A tryptophan in a loop, flanked by two helices rich in leucines and aromatic residues, marked the binding site on the target, a bacterial CopG family transcriptional regulator. The starting design was a 72-residue minibinder. All structures were modeled, and every statement about binding is a prediction from those models, not a measurement.

Target sequence: MRYPPESPAEVERWFRQRLAGLWPMALGSLSLRRSPCVRRSCHACETGEQHPSYVLYGRRNGRRASVYIPDDLAAPVRRALSNGQSLQALLYEVGQRYAQALKRERARRR

Starting binder sequence: SEETVKRAADLLITHAKNDDEEAANQAEELVKDPETLIGVMVQVQKGFGKLTPDQQKKLVDVLLEIAQELSS

This is the structural model for those sequences.
Amino acid sequence: MRYPPESPAEVERWFRQRLAGLWPMALGSLSLRRSPCVRRSCHACETGEQHPSYVLYGRRNGRRASVYIPDDLAAPVRRALSNGQSLQALLYEVGQRYAQALKRERARRR
Amino acid sequence: SEETVKRAADLLITHAKNDDEEAANQAEELVKDPETLIGVMVQVQKGFGKLTPDQQKKLVDVLLEIAQELSS
């Protein structure tokens, strides 16, 4: 992606605005389970109705972890994972844009 | 605080350059909210291009781990 000529201050302002929109965030992967839920009192499993069952796999304090995600939280968790992916990409992108902006600023001051 | 941001950023750069787990742990203790983390992310970008690609990856990975801990 080509960037317009921009100052280091403009890059910083853009970066802060982008970061503000990426919260909350999460890392890992969300898996949809096809097997019935194993909860003792799950009505959908008792009636044979199918329902999604989500597990978030990731790490916590350097250890692998998994967390059961209720159906009504799947959408917010998916958005948080999307934000995490965007943050990772953004951290690499801003480094390149900032370095280029510094080089342009130095060249212009001549 | 601005001093907290600068100290945490310096610790994370030290971790990225030297695999200094103690520096990473100290930085994680200093960064207790998303606004502080945003400040740290901005501060480290000023020197990001001076890091090797491997050091850049270490810095990005630890920043993402801190962001995840603050979101949980």
């Amino acid at each position: 992606m080509r960037y317009p000529p921009e100052s280091p201050a403009e890059v910083e302002r853009w970066f802060r605005q982008r970061l503000a929109g990426l919260w909350p965030m999460a890392l890992g992967s969300l898996s949809l389970r096809r097997s019935p839920c194993v909860r003792r009192s799950c009505h959908a499993c008792e009636t044979g109705e199918q329902h999604p069952s989500y597990v978030l796999y990731g790490r916590r304090n350097g250890r692998r972890a998994s967390v059961y995600i209720p159906d009504d939280l799947a959408a917010p968790v998916r958005r948080a994972l999307s934000n995490g992916q965007s943050l990772q990409a953004l951290l690499y992108e801003v480094g390149q844009r900032y370095a280029q902006a510094l080089k342009r600023e130095r060249a212009r001051r001549r | 605080s601005e001093e907290t941001v600068k100290r945490a950023a310096d610790l994370l750069i030290t971790h990225a350059k030297n695999d200094d787990e103690e520096a990473a742990n100290q930085a994680e203790e200093l960064v207790k909210d998303p606004e502080t983390l945003i400040g740290v992310m901005v501060q480290v970008q000023k020197g990001f291009g001076k890091l090797t690609p491997d050091q850049q990856k270490k810095l990005v990975d630890v920043l993402l781990e801190i962001a995840q801990e603050l979101s949980s």

Binder helix 3 lay across target Phe15, Leu19 and Trp23 and reached Tyr98, while helix 4 ran from target Leu91 to the loop around Met25 and Leu27. Each variant carried one substitution in the binder and was compared with the template, the best design up to that point.

Changing methionine 41 to tyrosine, in helix 3, made predicted binding much weaker. The methionine had nestled among target Phe15, Leu19, Leu87 and Leu91. The variant could not be placed reliably, but a rigid ring with a polar hydroxyl probably suited this hydrophobic pocket less well than a flexible chain.

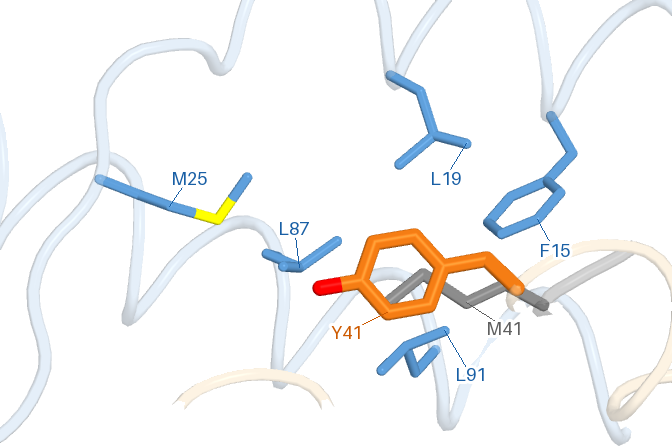
Methionine 41 to tyrosine near target Phe15, Leu19, Leu87 and Leu91, with the old side chain gray, the new one orange and target residues blue. Only one of the repeated predictions is pictured each time, with dashes for its possible hydrogen bonds; the discussion ignores those that don't recur across predictions.

Substituting lysine 46 to isoleucine, also in helix 3, left predicted binding essentially unchanged. Both side chains rested against target Tyr98, suggesting that either could supply this nonpolar contact, although binder Met41 lost touch with target Leu19. The template kept its lysine.

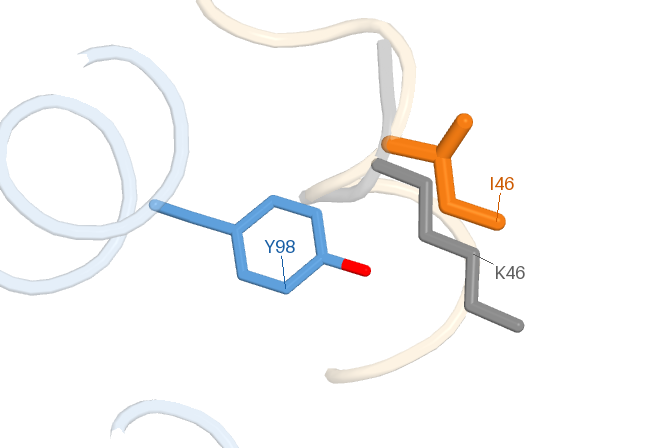
Lysine 46 to isoleucine beside target Tyr98.

The leucine 63 to arginine variant, in helix 4, was predicted to bind far more weakly. The leucine had leaned on target Leu91. No dependable arrangement emerged for the variant, though a long, charged side chain would plausibly be hard to accommodate beside that hydrophobic residue.

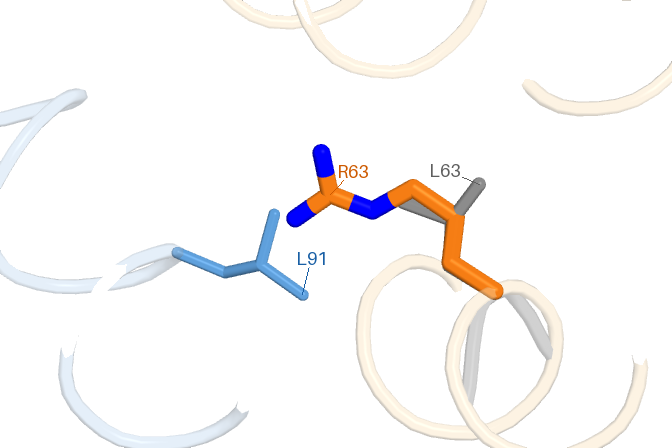
Leucine 63 to arginine near target Leu91, with the variant overlaid on the earlier design's pose.

Isoleucine 38 to leucine was computed to be strongly unfavorable. In helix 3, the isoleucine had contacted target Leu19, and its replacement left the binding mode uncertain. Because these side chains differ in branching but not size, shape may have mattered here beyond hydrophobicity.

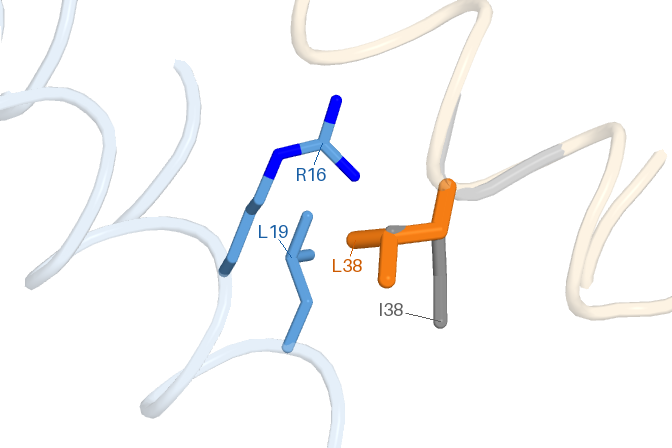
Isoleucine 38 to leucine near target Arg16 and Leu19, superimposed on the earlier design's pose.

Near the end of helix 4, glutamate 69 to tyrosine was expected to hurt binding. The glutamate had only grazed target Arg60 and Asn61, and the variant's placement was unreliable. Losing a negative charge near an arginine might have contributed, but such faint contacts did not establish a cause.

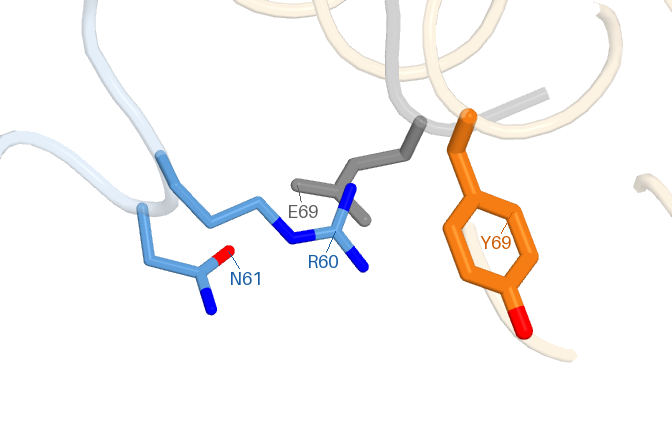
Glutamate 69 to tyrosine near target Arg60 and Asn61.

With isoleucine 38 to tyrosine, predicted binding was much weaker. No trustworthy model of the complex showed what replaced the contact with target Leu19. Together with the leucine result, this suggested a space that favored isoleucine's compact, β-branched shape.

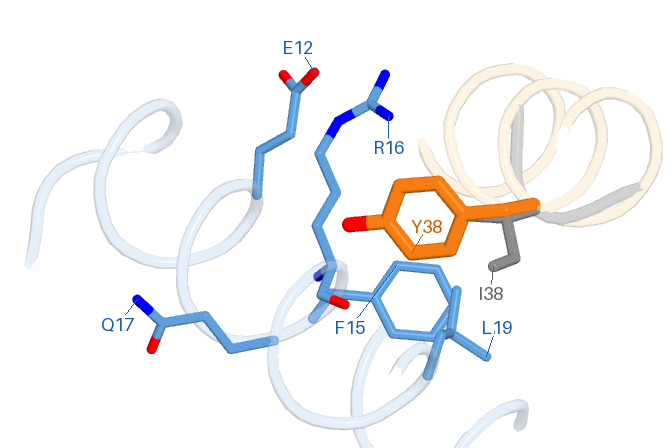
Isoleucine 38 to tyrosine near target Phe15, Arg16 and Leu19, overlaid on the earlier design's pose.

The leucine 63 to asparagine variant was predicted to bind more tightly and became the template. Whereas leucine had sat against target Leu91, asparagine merely brushed it, so the contacts did not explain the gain. Given the arginine result, this position may have accepted a short, neutral polar group more readily than a long, charged one.

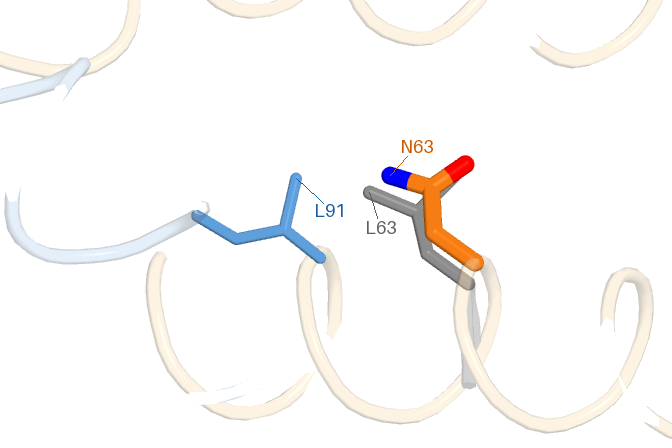
Leucine 63 to asparagine beside target Leu91.

Glutamine 68 to leucine, in helix 4, was expected to hurt considerably. The glutamine had both touched target Leu27 and hydrogen-bonded to its backbone. The variant had no well-defined position on the target, but a leucine side chain cannot form that bond, which probably contributed to the loss.

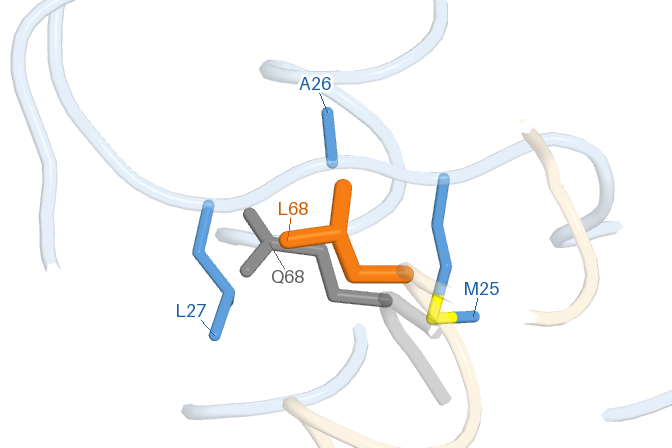
Glutamine 68 to leucine beside target Met25, Ala26 and Leu27.

Predicted binding was stronger after glycine 39 to aspartate, in helix 3. The glycine had made no consistent target contact, whereas the aspartate formed a salt bridge with target Arg16. Binder Gln45 also gained contacts with target Leu91 and Tyr98. Pairing opposite charges at a previously unused position was a likely source of the gain, and the substitution was carried forward.

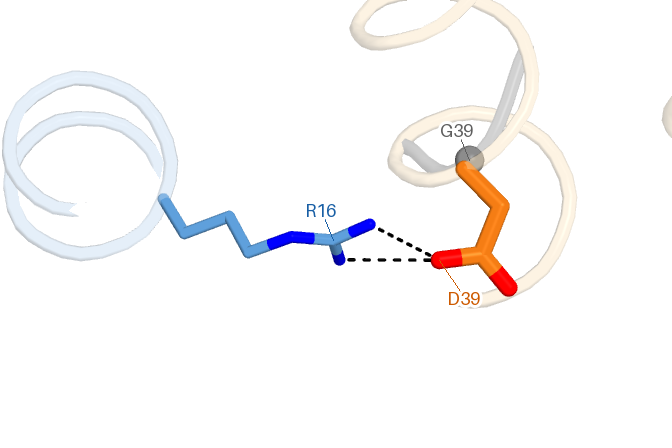
Glycine 39 to aspartate beside target Arg16.

Alanine 67 to valine, in helix 4, was computed to be highly unfavorable. Alanine had fitted against target Trp23 and Met25; valine kept Met25 but traded Trp23 for Leu87. Binder Leu37 also lost target Trp23, and binder Met41 lost target Leu91. The extra bulk apparently disturbed the fit of neighboring helix 3.

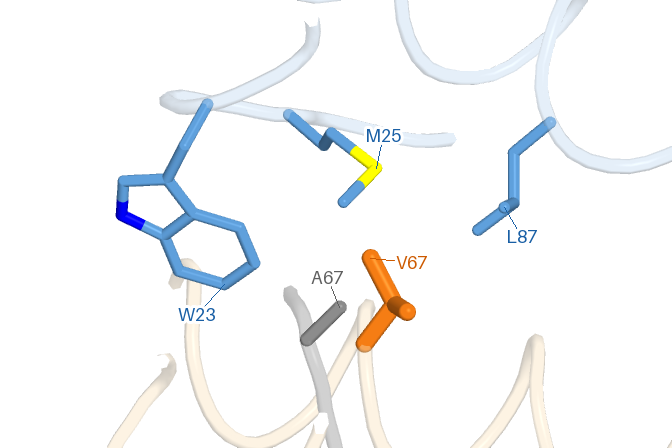
Alanine 67 to valine among target Trp23, Met25 and Leu87.

The variant with leucine 64 to glutamate was predicted to bind much more weakly. This helix 4 leucine had lain among target Leu27, Leu87, Gln88 and Leu91. Glutamate kept the first three and added a hydrogen bond to the Gln88 backbone, but no longer reached Leu91. That target residue also lost its contact with binder Met41 and its backbone hydrogen bond with binder Gln45. One new bond probably could not offset placing a charge among leucines.

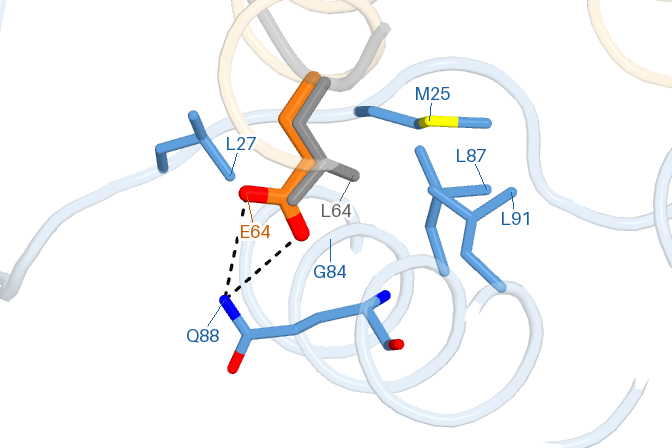
Leucine 64 to glutamate among target Leu27, Leu87, Gln88 and Leu91.

Lysine 46 to leucine made predicted binding weaker. In this template the lysine formed a salt bridge with target Glu12 as well as touching Tyr98. Leucine preserved only the Tyr98 contact, and binder Gln45 no longer rested on target Leu91. The salt bridge had been absent when isoleucine was tolerated, which could explain the different outcomes.

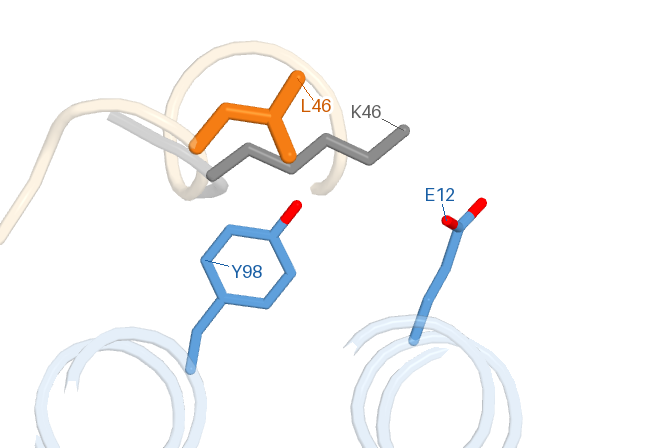
Lysine 46 to leucine near target Glu12 and Tyr98.

Glutamine 68 to isoleucine was expected to hurt. Isoleucine retained the glutamine's contacts with target Ala26 and Leu27 but lacked its hydrogen bond to the Leu27 backbone, and binder Ala67 lost target Met25. As with leucine at this position, nonpolar contact seemed a poor replacement for an amide that could engage the loop's main chain.

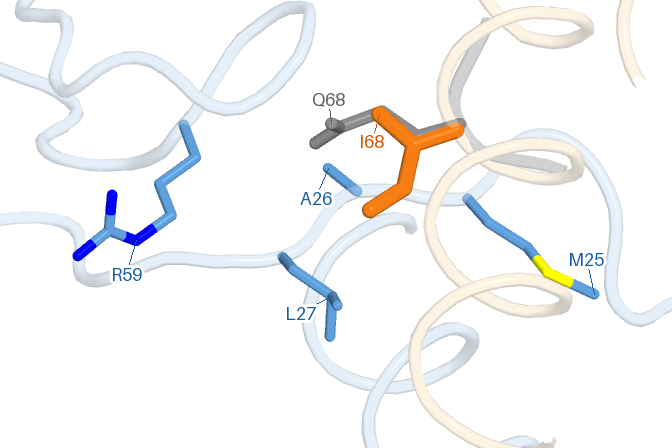
Glutamine 68 to isoleucine near target Ala26, Leu27 and Arg59.

At the tip of helix 4, serine 71 to leucine was computed to be unfavorable. The serine had touched target Pro24 and Met25 and hydrogen-bonded to the Met25 backbone. Leucine gave these up for a contact with target Trp23, which binder Leu37 lost. The small polar residue appeared better matched to this loop.

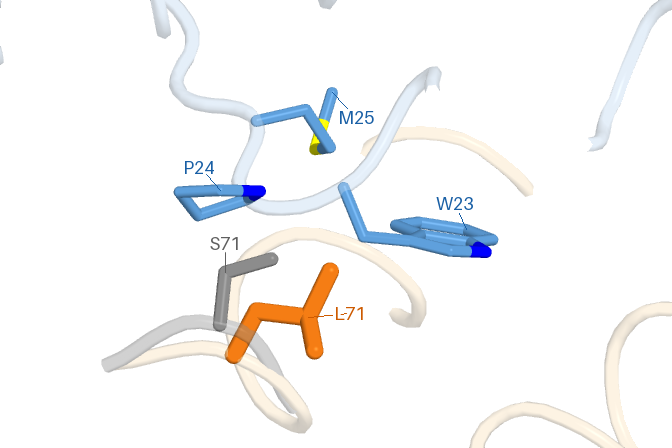
Serine 71 to leucine beside target Trp23, Pro24 and Met25.

The proline 34 to arginine variant, at the start of helix 3, was predicted to bind more tightly and was adopted as the template. Both residues lay against target Trp23, and binder Leu37 lost its own contact with that ring, so the contacts alone did not account for the gain. Arginine can make a cation–π interaction with tryptophan, which was a possible but unconfirmed explanation.

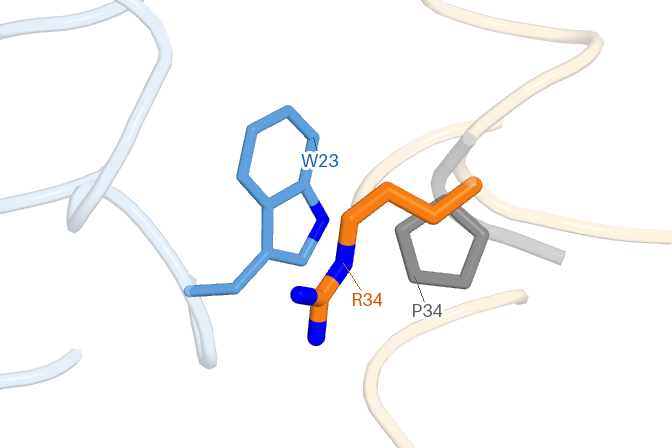
Proline 34 to arginine beside target Trp23.

Predicted binding was far weaker with alanine 67 to leucine. The alanine now touched only target Met25, and leucine added Trp23. However, binder Met41 lost target Leu91, and binder Gln68 lost its hydrogen bond to target Leu27. The hydrogen bond from binder Gln45 also moved from the backbone of target Leu91 to that of Gly95. Like valine, the larger residue seemed to gain a local contact by unsettling the wider interface.

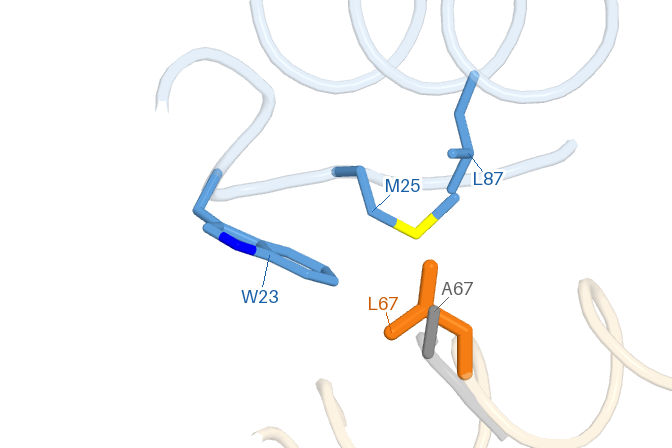
Alanine 67 to leucine among target Trp23, Met25 and Leu87.

On the current template, lysine 46 to isoleucine was expected to hurt. The salt bridge with target Glu12 and the contact with Tyr98 both disappeared, leaving only a glancing approach to Leu102. Binder Gln45 also left target Leu91 and hydrogen-bonded to the Gly95 backbone instead. A substitution that had been neutral earlier thus became costly, probably because the lysine now had a charged partner to lose.

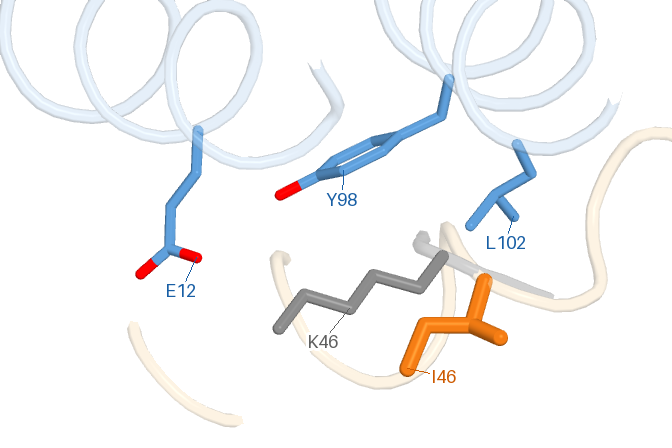
Lysine 46 to isoleucine near target Glu12, Tyr98 and Leu102.

Glutamine 45 to lysine, in helix 3, was computed to be very unfavorable. The glutamine had hydrogen-bonded to the backbone of target Leu91 while lying against Leu91, Val94 and Tyr98. The variant's docking was too uncertain to interpret, but these largely nonpolar surroundings would plausibly accept a neutral amide more easily than a positive charge.

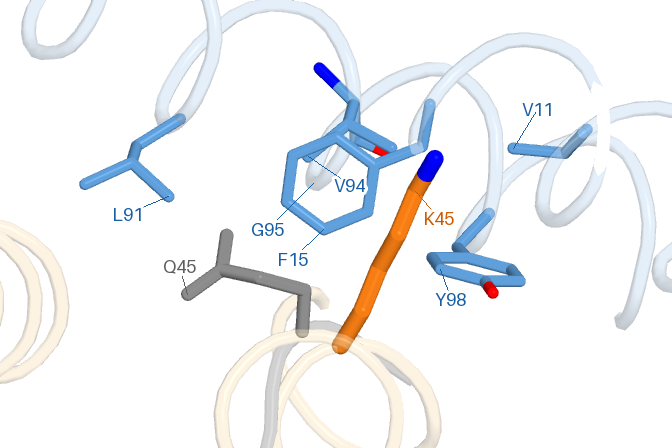
Glutamine 45 to lysine near target Leu91, Val94 and Tyr98, superimposed on the earlier design's pose.

When serine 71 to leucine was made in the Arg34 template, predicted binding was again weaker. The serine had touched target Pro24 and hydrogen-bonded to the Met25 backbone. Leucine contacted Trp23, Pro24 and Met25, and binder Leu37 regained target Trp23, yet the hydrogen bond was gone. Its loss in both leucine variants suggested that it mattered more than the added nonpolar contact.

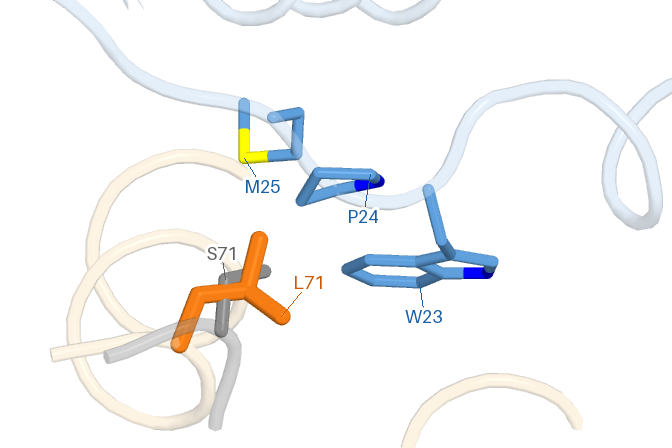
Serine 71 to leucine against target Trp23, Pro24 and Met25.

The best design combined leucine 63 to asparagine, glycine 39 to aspartate and proline 34 to arginine. It had a confidently modeled interface and was predicted to bind much more tightly than the starting design.

Final binder sequence: SEETVKRAADLLITHAKNDDEEAANQAEELVKDRETLIDVMVQVQKGFGKLTPDQQKKLVDVNLEIAQELSS

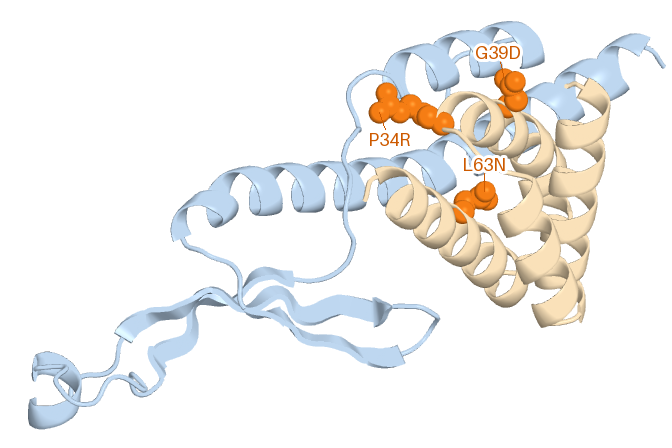
The final complex, with the target pale blue, the binder pale orange and the side chains that differ from the start shown as orange spheres.

Overall, the predictions favored a closely fitted hydrophobic center on the binder. Ile38, Met41 and Leu64 covered the target surface formed by Phe15, Leu19, Leu27, Leu87 and Leu91, supported by binder Val42, Phe48 and Val60, which were not varied. Around this center, they favored neutral hydrogen-bonding side chains directed at the target backbone: binder Gln45 to target Leu91, Gln68 to Leu27 and Arg59, and Ser71 to Met25. Complementary charges were preferred along the target's first helix, with binder Asp39 opposite Arg16 and binder Lys46 opposite Glu12. Arginine was favored at binder position 34, against target Trp23, as was asparagine at 63, although the reasons remained uncertain.

The predictions argued against aromatic rings at binder positions 38, 41 and 69, even the modest change to leucine at 38, and enlarging alanine at 67. They also disfavored introducing charge near target Leu91 from binder positions 45, 63 or 64, and exchanging a backbone hydrogen bond or an established salt bridge for hydrophobic bulk.